Client: The site I am looking at has a tryptophan on one of its strands, with a phenylalanine and a tyrosine nearby. The target is a domain of unknown function from the clostridial bacterium E. rectale.

Target sequence: MKKEDLLRAGCMVPDTLQEAMRSGRQEMAEGDEEALETYVCRLLEENGRENTYFDFYFGTLSREEQSRAETVLSLEQVRFLHEYGLPDNREDVYFSFEESLFAIALRLSVTQMLFSTFYFPMLRKTVWSSYEGKFIVFSYE

Starting minibinder, 81 residues: MTEEEKIEIDLKKYKAIKKQFPHVNNILDAFILAFKIEVLLWDINQHRENKKAQKLYAKANKLFEKIDARYKRLLAERAAQ

Folding the sequences together gives this model.
Amino acid sequence: MKKEDLLRAGCMVPDTLQEAMRSGRQEMAEGDEEALETYVCRLLEENGRENTYFDFYFGTLSREEQSRAETVLSLEQVRFLHEYGLPDNREDVYFSFEESLFAIALRLSVTQMLFSTFYFPMLRKTVWSSYEGKFIVFSYE
Amino acid sequence: MTEEEKIEIDLKKYKAIKKQFPHVNNILDAFILAFKIEVLLWDINQHRENKKAQKLYAKANKLFEKIDARYKRLLAERAAQ
């Protein structure tokens, strides 16, 4: 999927921090890996899986960079990634919810190996994963 | 913690990122560094009426632009292979 598809779905997809800050409100979600995973999964259930989107840049990484990110994944998850056939261009980095890929993106985010953005348009929220146990939550109208 | 102490922590983070940037030469490291500086910009902006924070924000934003440009260049080089 492309950015335009997320915009049509009602997602707030900022290109810059300045655009995100104009969205109205920002908060910090803080916690350890499990707390942040639980928080995102709660938003997923509240927003509805069919209306949830995320970005995932894994396909744009070199094999060496992918191997480094894979160190925090199970063998099953690594095999799933290799079989999925992720796009290697920057435009096709947006995805609608799919349980296996979403779980991988979330795991990589909370372990700080590769950061994803999670889009919850029914809740009017966009979540930037970040380091140091902090996710930035943008609430828009 | 006081506002000045928080800004000093942010300045230290800025300096660490600036020191690391010349050594970042792959897509994953560039992406991670870009996210670090974005979070830092958000933290600094919480003190936006403070003059020292305003100056630090301008420096950090310029550094972000350089990191983002390198990330985009690295992606373009990969795509050309």

How do they fit together?

Consultant: All the structures and outcomes we discuss are computed predictions, and none is a measurement. The binder's second helix lies across the site, with F31 and F35 against target F115, E38 against that tryptophan, W128, and K36 against target Y131. The start of this helix meets target E65 and R68, while the third helix reaches target Q18, T60 and R90. Each mutant is built on the running best and compared with it, beginning with the starting design.

Client: What happens with W42Q and K72Q together?

Consultant: The modelled interface deteriorates. Binder W42, on the second helix, rests against target Q26, M28 and I136, while K72, on the third, sits near the like charge of target R90. The mutant cannot be placed reliably. Losing the large ring may outweigh any relief from repulsion, but the two effects are not separated.

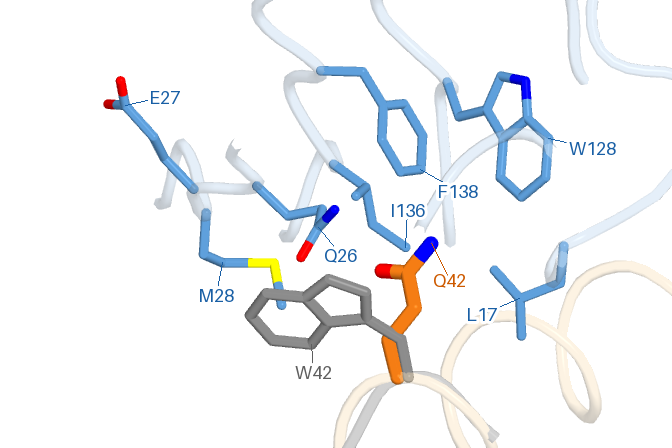
W42Q overlaid on the earlier pose near target Q26, M28 and I136, with the old side chain gray, the new one orange and target residues blue. Each close-up shows one of several predicted models, with close polar atoms joined by dashes; the description keeps to bonds found in a majority of the models.

Client: And N26Y, in the loop before the second helix?

Consultant: Predicted binding is weaker. Binder N26 lies against target E65, and with tyrosine there is no dependable pose. The ring may be too bulky for this turn.

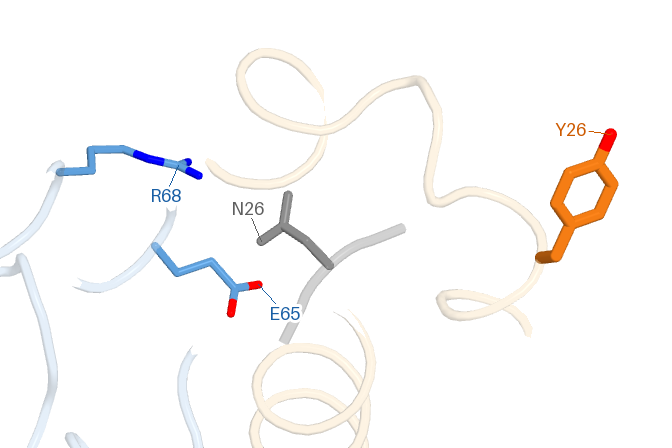
N26Y laid onto the earlier pose, beside target E65 and R68.

Client: How does L41Y fare, on the second helix?

Consultant: It is disfavored by the calculation. Binder L41 makes a nonpolar contact with target L17. Tyrosine is larger and ends in a polar hydroxyl, which might fit that spot poorly, though its placement is uncertain.

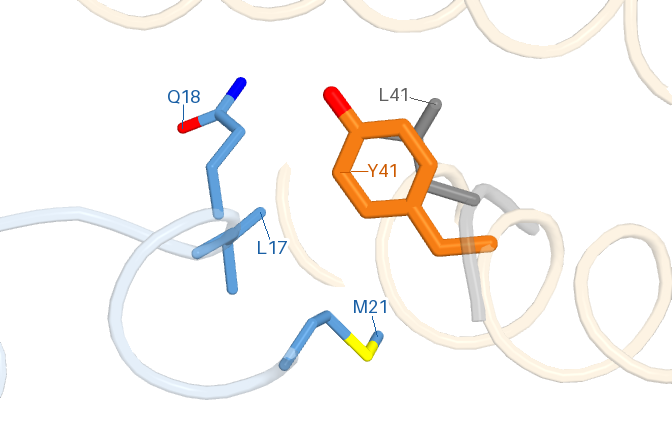
L41Y with target L17, Q18 and M21.

Client: What about Y71Q, on the third helix?

Consultant: That is predicted to be harmful. Binder Y71 leans on target R90, and an aromatic face is a good partner for arginine. Glutamine presumably offers less, but the mutant has no trustworthy pose to confirm it.

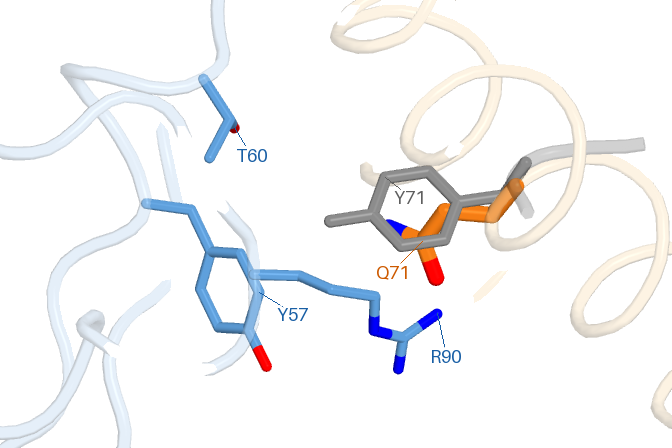
Y71Q with target Y57, T60 and R90.

Client: Suppose D29K is combined with D68E?

Consultant: The pair weakens predicted binding. Binder D29, early in the second helix, forms a salt bridge with target R68, whereas D68, on the third, only grazes target R90. Lysine would put a positive charge beside the target's R68, a plausible cause, although the pose is unresolved and neither mutation is isolated.

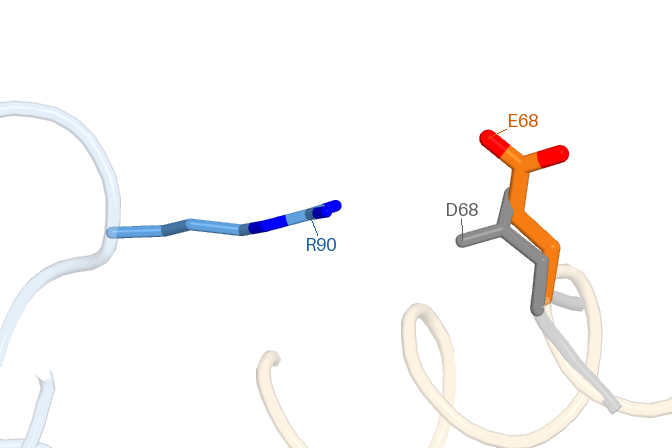
D68E superimposed on the earlier pose, next to target R90.

Client: What does I27H do at the start of the second helix?

Consultant: The modelled interface deteriorates. Binder I27 hydrogen-bonds to target E65 through its backbone. Histidine could in principle do the same, so that contact does not explain the result, and the new arrangement is unclear.

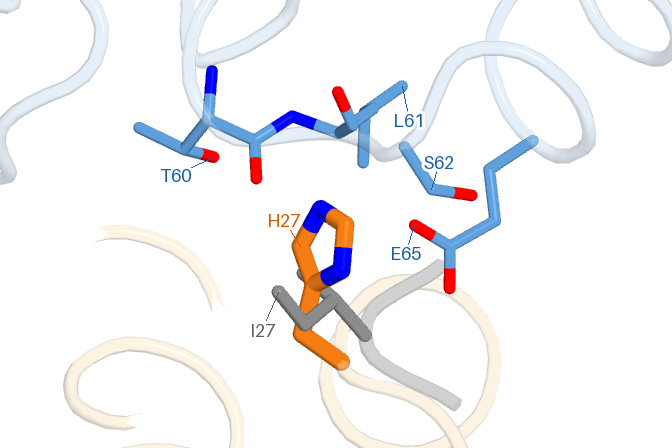
I27H overlaid on the earlier pose, among target T60, L61, S62 and E65.

Client: And I27Y at the same position?

Consultant: It too is disfavored, with no reliable placement to show whether the bond to target E65 survives. Since both rings fare worse than isoleucine, I infer that this position prefers an aliphatic side chain.

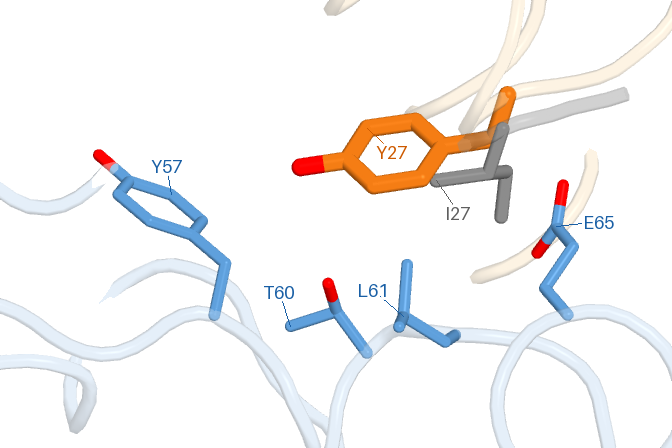
I27Y with target Y57, T60, L61 and E65.

Client: What about D29N alone?

Consultant: Predicted binding is weaker. Asparagine keeps roughly the shape of aspartate but lacks the charge for a salt bridge with target R68. The mutant's contacts are uncertain, yet so small a change suggests that the negative charge itself matters.

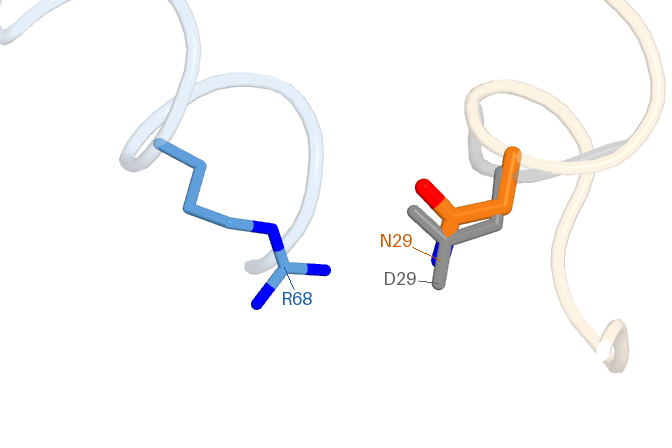
D29N beside target R68.

Client: How does N26Q compare with the running best?

Consultant: The calculation disfavors it. Glutamine keeps the amide that binder N26 has beside target E65 and adds just a methylene, but no convincing pose emerges. Taken with tyrosine, this hints that the loop needs a short residue.

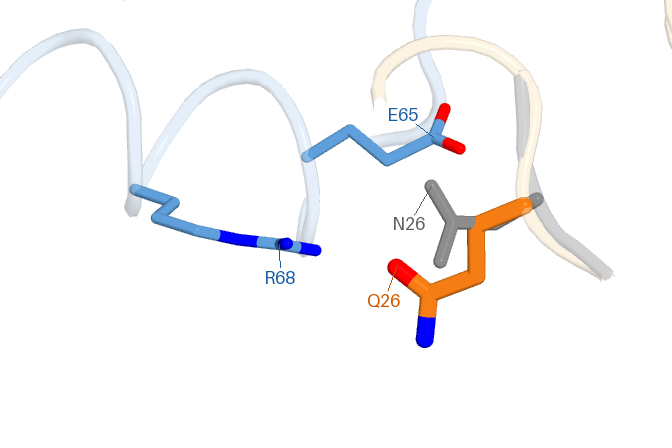
N26Q laid onto the earlier pose, near target E65 and R68.

Client: What comes of L28V with F31S?

Consultant: Together they are predicted to be harmful. On the second helix, binder L28 nestles against target L61, E65 and R68, and F31 against target Y57, L114 and F115. Both replacements are smaller and probably give up nonpolar packing. The mutant is not confidently placed, and I cannot apportion the loss.

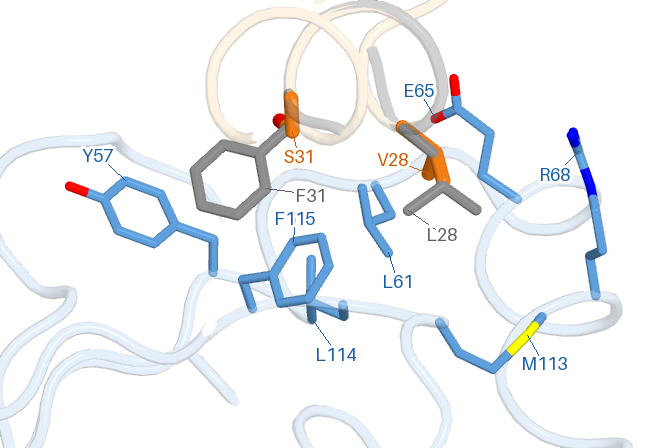
L28V and F31S overlaid on the earlier pose, with target Y57, L61, E65, R68, L114 and F115.

Client: And D29W with K36V?

Consultant: The modelled interface deteriorates, so the starting design remains the running best. Tryptophan cannot replace the salt bridge from binder D29 to target R68, and valine lacks the long chain that K36 lays on target Y131. Either loss could matter, and the new contacts cannot be read reliably.

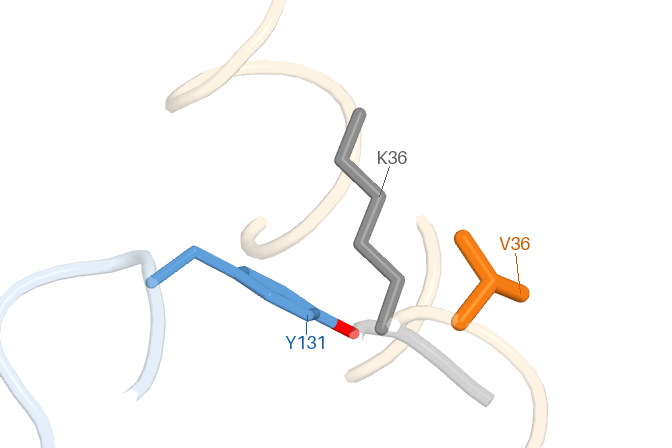
K36V superimposed on the earlier pose, beside target Y131.

Client: What does F35K do, midway along the second helix?

Consultant: Predicted binding is stronger, and this mutant becomes the running best. Binder F35 lies against target F115 and S129. Lysine keeps the F115 contact, adds target Y131 and hydrogen-bonds to the backbone of S129. Its hydrocarbon stem seems to suit the aromatic rings, while its tip supplies a donor that phenylalanine lacks.

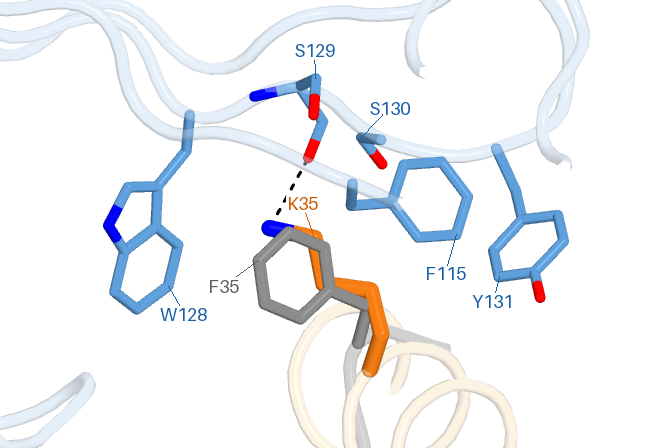
F35K with target F115, W128, S129 and Y131.

Client: What about E38L, a turn further along?

Consultant: It is predicted to be harmless but no gain, so E38 stays. Leucine rests on target W128 just as glutamate does. Elsewhere, binder W42 gains target F138 and binder Y57 gains target L17, but that tyrosine loses its hydrogen bond to target Q18, and binder N45 leaves target M21. These shifts may simply cancel.

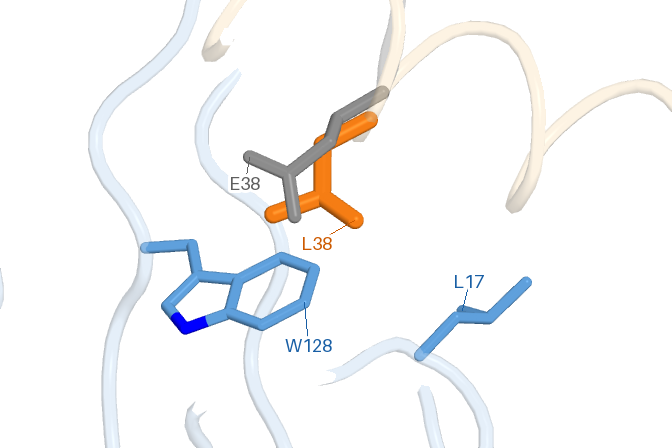
E38L with target L17 and W128.

Client: And K35R?

Consultant: The modelled interface improves, and R35 is carried forward. Arginine keeps the lysine's contacts with target F115, Y131 and the S129 backbone, and adds packing against W128 and a hydrogen bond to the S129 side chain. Its flat, donor-rich end plausibly suits this mix of rings and oxygens. Binder E38 also gains target L17, and F64 gains target T16, while binder Y57 loses its bond to target Q18.

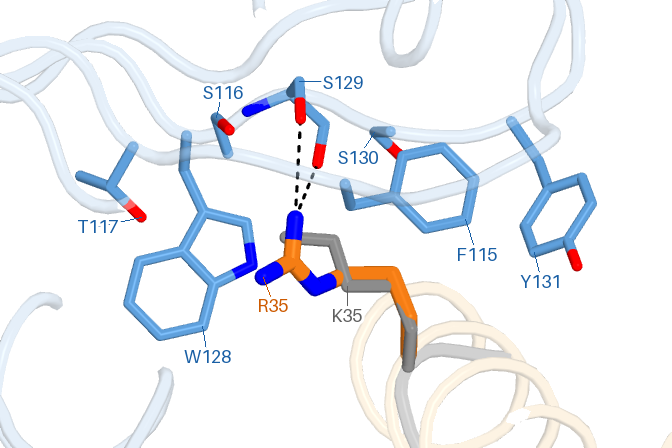
K35R among target F115, W128, S129 and Y131.

Client: How does R78N fare, near the end of the third helix?

Consultant: Predicted binding is weaker. Binder R78 hydrogen-bonds to the backbone of target T60, touches S62 and forms a salt bridge with E65. Asparagine merely brushes T60, apparently too short to span the gap. Binder W42 also loses a contact with target L17.

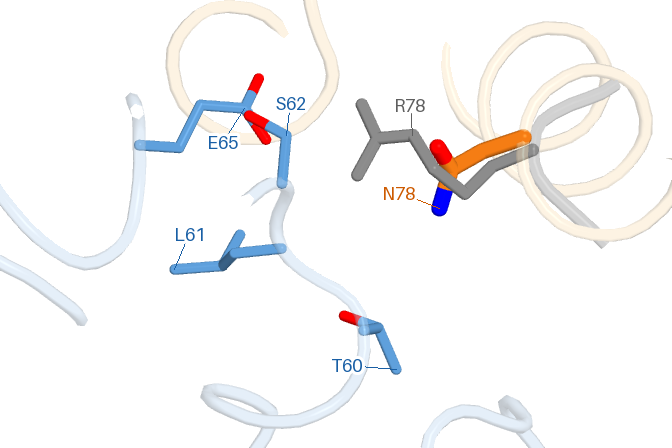
R78N with target T60, L61, S62 and E65.

Client: What if K36N is paired with R78L?

Consultant: The modelled interface deteriorates sharply, and neither mutation is kept. Asparagine shortens the side chain lying on target Y131, and leucine cannot make the arginine's polar contacts with target T60 and E65. No credible pose remains, and how much each mutation contributes is unknown.

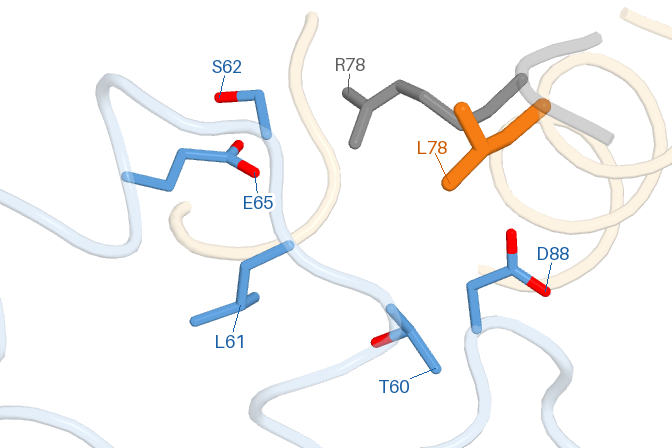
R78L with target T60, S62, E65 and D88.

Client: What happens with I32R and N61D?

Consultant: Predicted binding is much stronger, and both enter the running best. On the second helix, binder I32 only skims target Q112, M113 and Y131. Arginine hydrogen-bonds to the backbones of Q112 and M113, and its own backbone bonds to Y131, despite the like charge of target R68 nearby. On the third helix, D61 keeps the hydrogen bond that N61 makes to target Q18.

Meanwhile, binder R78 settles against target T60 but gives up S62 and the E65 salt bridge, and binder L75 leaves target R90. The new bonds at position 32 are a tempting explanation, but neither mutation appears alone, so the credit belongs to the pair.

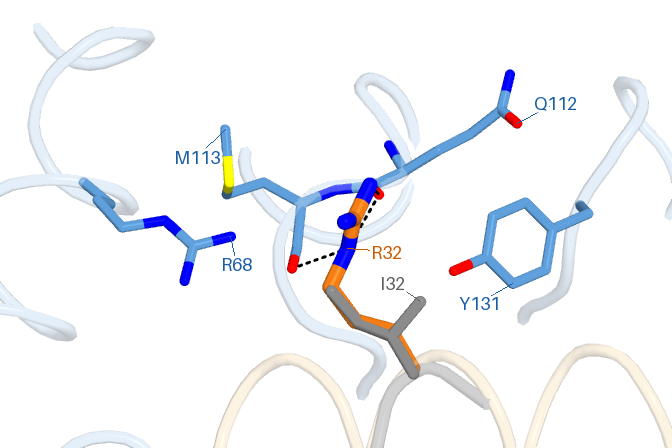
I32R with target R68, Q112, M113 and Y131.

Client: And V39N, on the second helix?

Consultant: It is favored by the calculation and is kept. Binder V39 simply rests against target S130, whereas asparagine hydrogen-bonds to S130 and E132, so a small amide appears to match this polar patch better. Binder E38 regains target W128 and L75 regains target R90. Binder K13 is no longer close to the like charge of target K134, although binder D43 now approaches that of target E132.

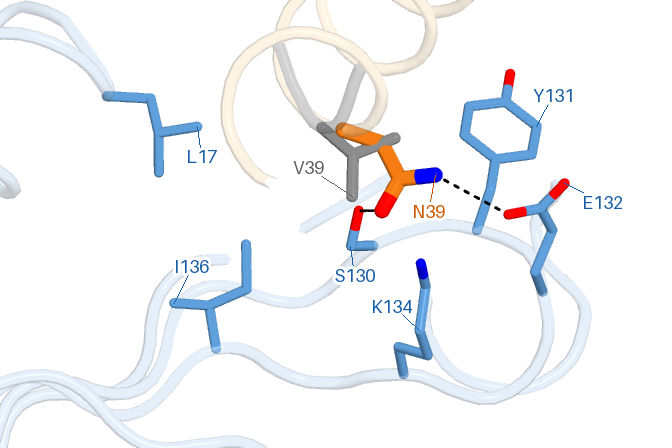
V39N with target S130, Y131, E132 and K134.

Client: Which design comes out best overall?

Consultant: The one carrying I32R, F35R, V39N and N61D. Its predicted binding is far stronger than that of the starting design, and its interface is modelled with confidence.

Its sequence: MTEEEKIEIDLKKYKAIKKQFPHVNNILDAFRLARKIENLLWDINQHRENKKAQKLYAKADKLFEKIDARYKRLLAERAAQ

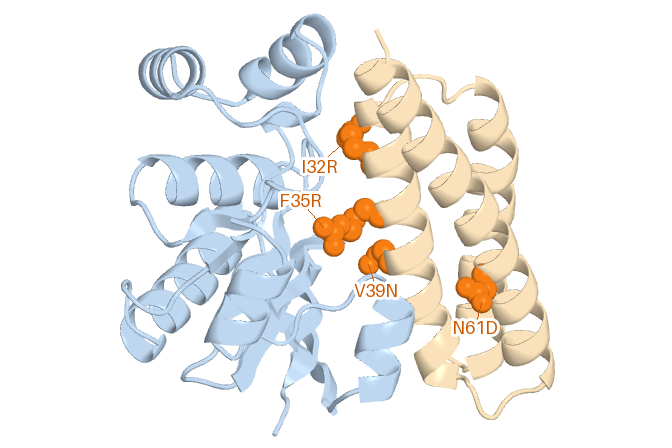
The whole final complex, with the target pale blue, the binder pale orange and side chains that differ from the start as orange spheres.

Client: So what does this target want from a binder?

Consultant: The predictions favor a second helix that combines nonpolar packing with well-placed hydrogen-bond donors. At binder position 35, facing target F115, W128 and Y131, they prefer arginine to lysine and lysine to phenylalanine. The bonds to target S129 are absent from the final model, so packing against those rings is the more consistent feature. They also favor asparagine at 39, facing target S130 and E132, and the combination of arginine at 32, reaching the target's loop backbone, with aspartate at 61.

Around that centre, they favor keeping the binder's short N26, aliphatic I27 and L41, aromatic Y71, and negative D29 opposite target R68. A long donor at 78 is preferred too, perhaps for its reach to the backbone of target T60, since its salt bridge disappears in a better design. Binder L28, F31, K36 and W42 supply packing that looks worth preserving, though the evidence comes only from paired mutations.

The predictions argue against rings at binder positions 26 and 27, tyrosine at 41, removing the charge at 29, and shortening the side chain at 78. Making position 38 more hydrophobic with leucine brings no predicted benefit, even beside the target's tryptophan.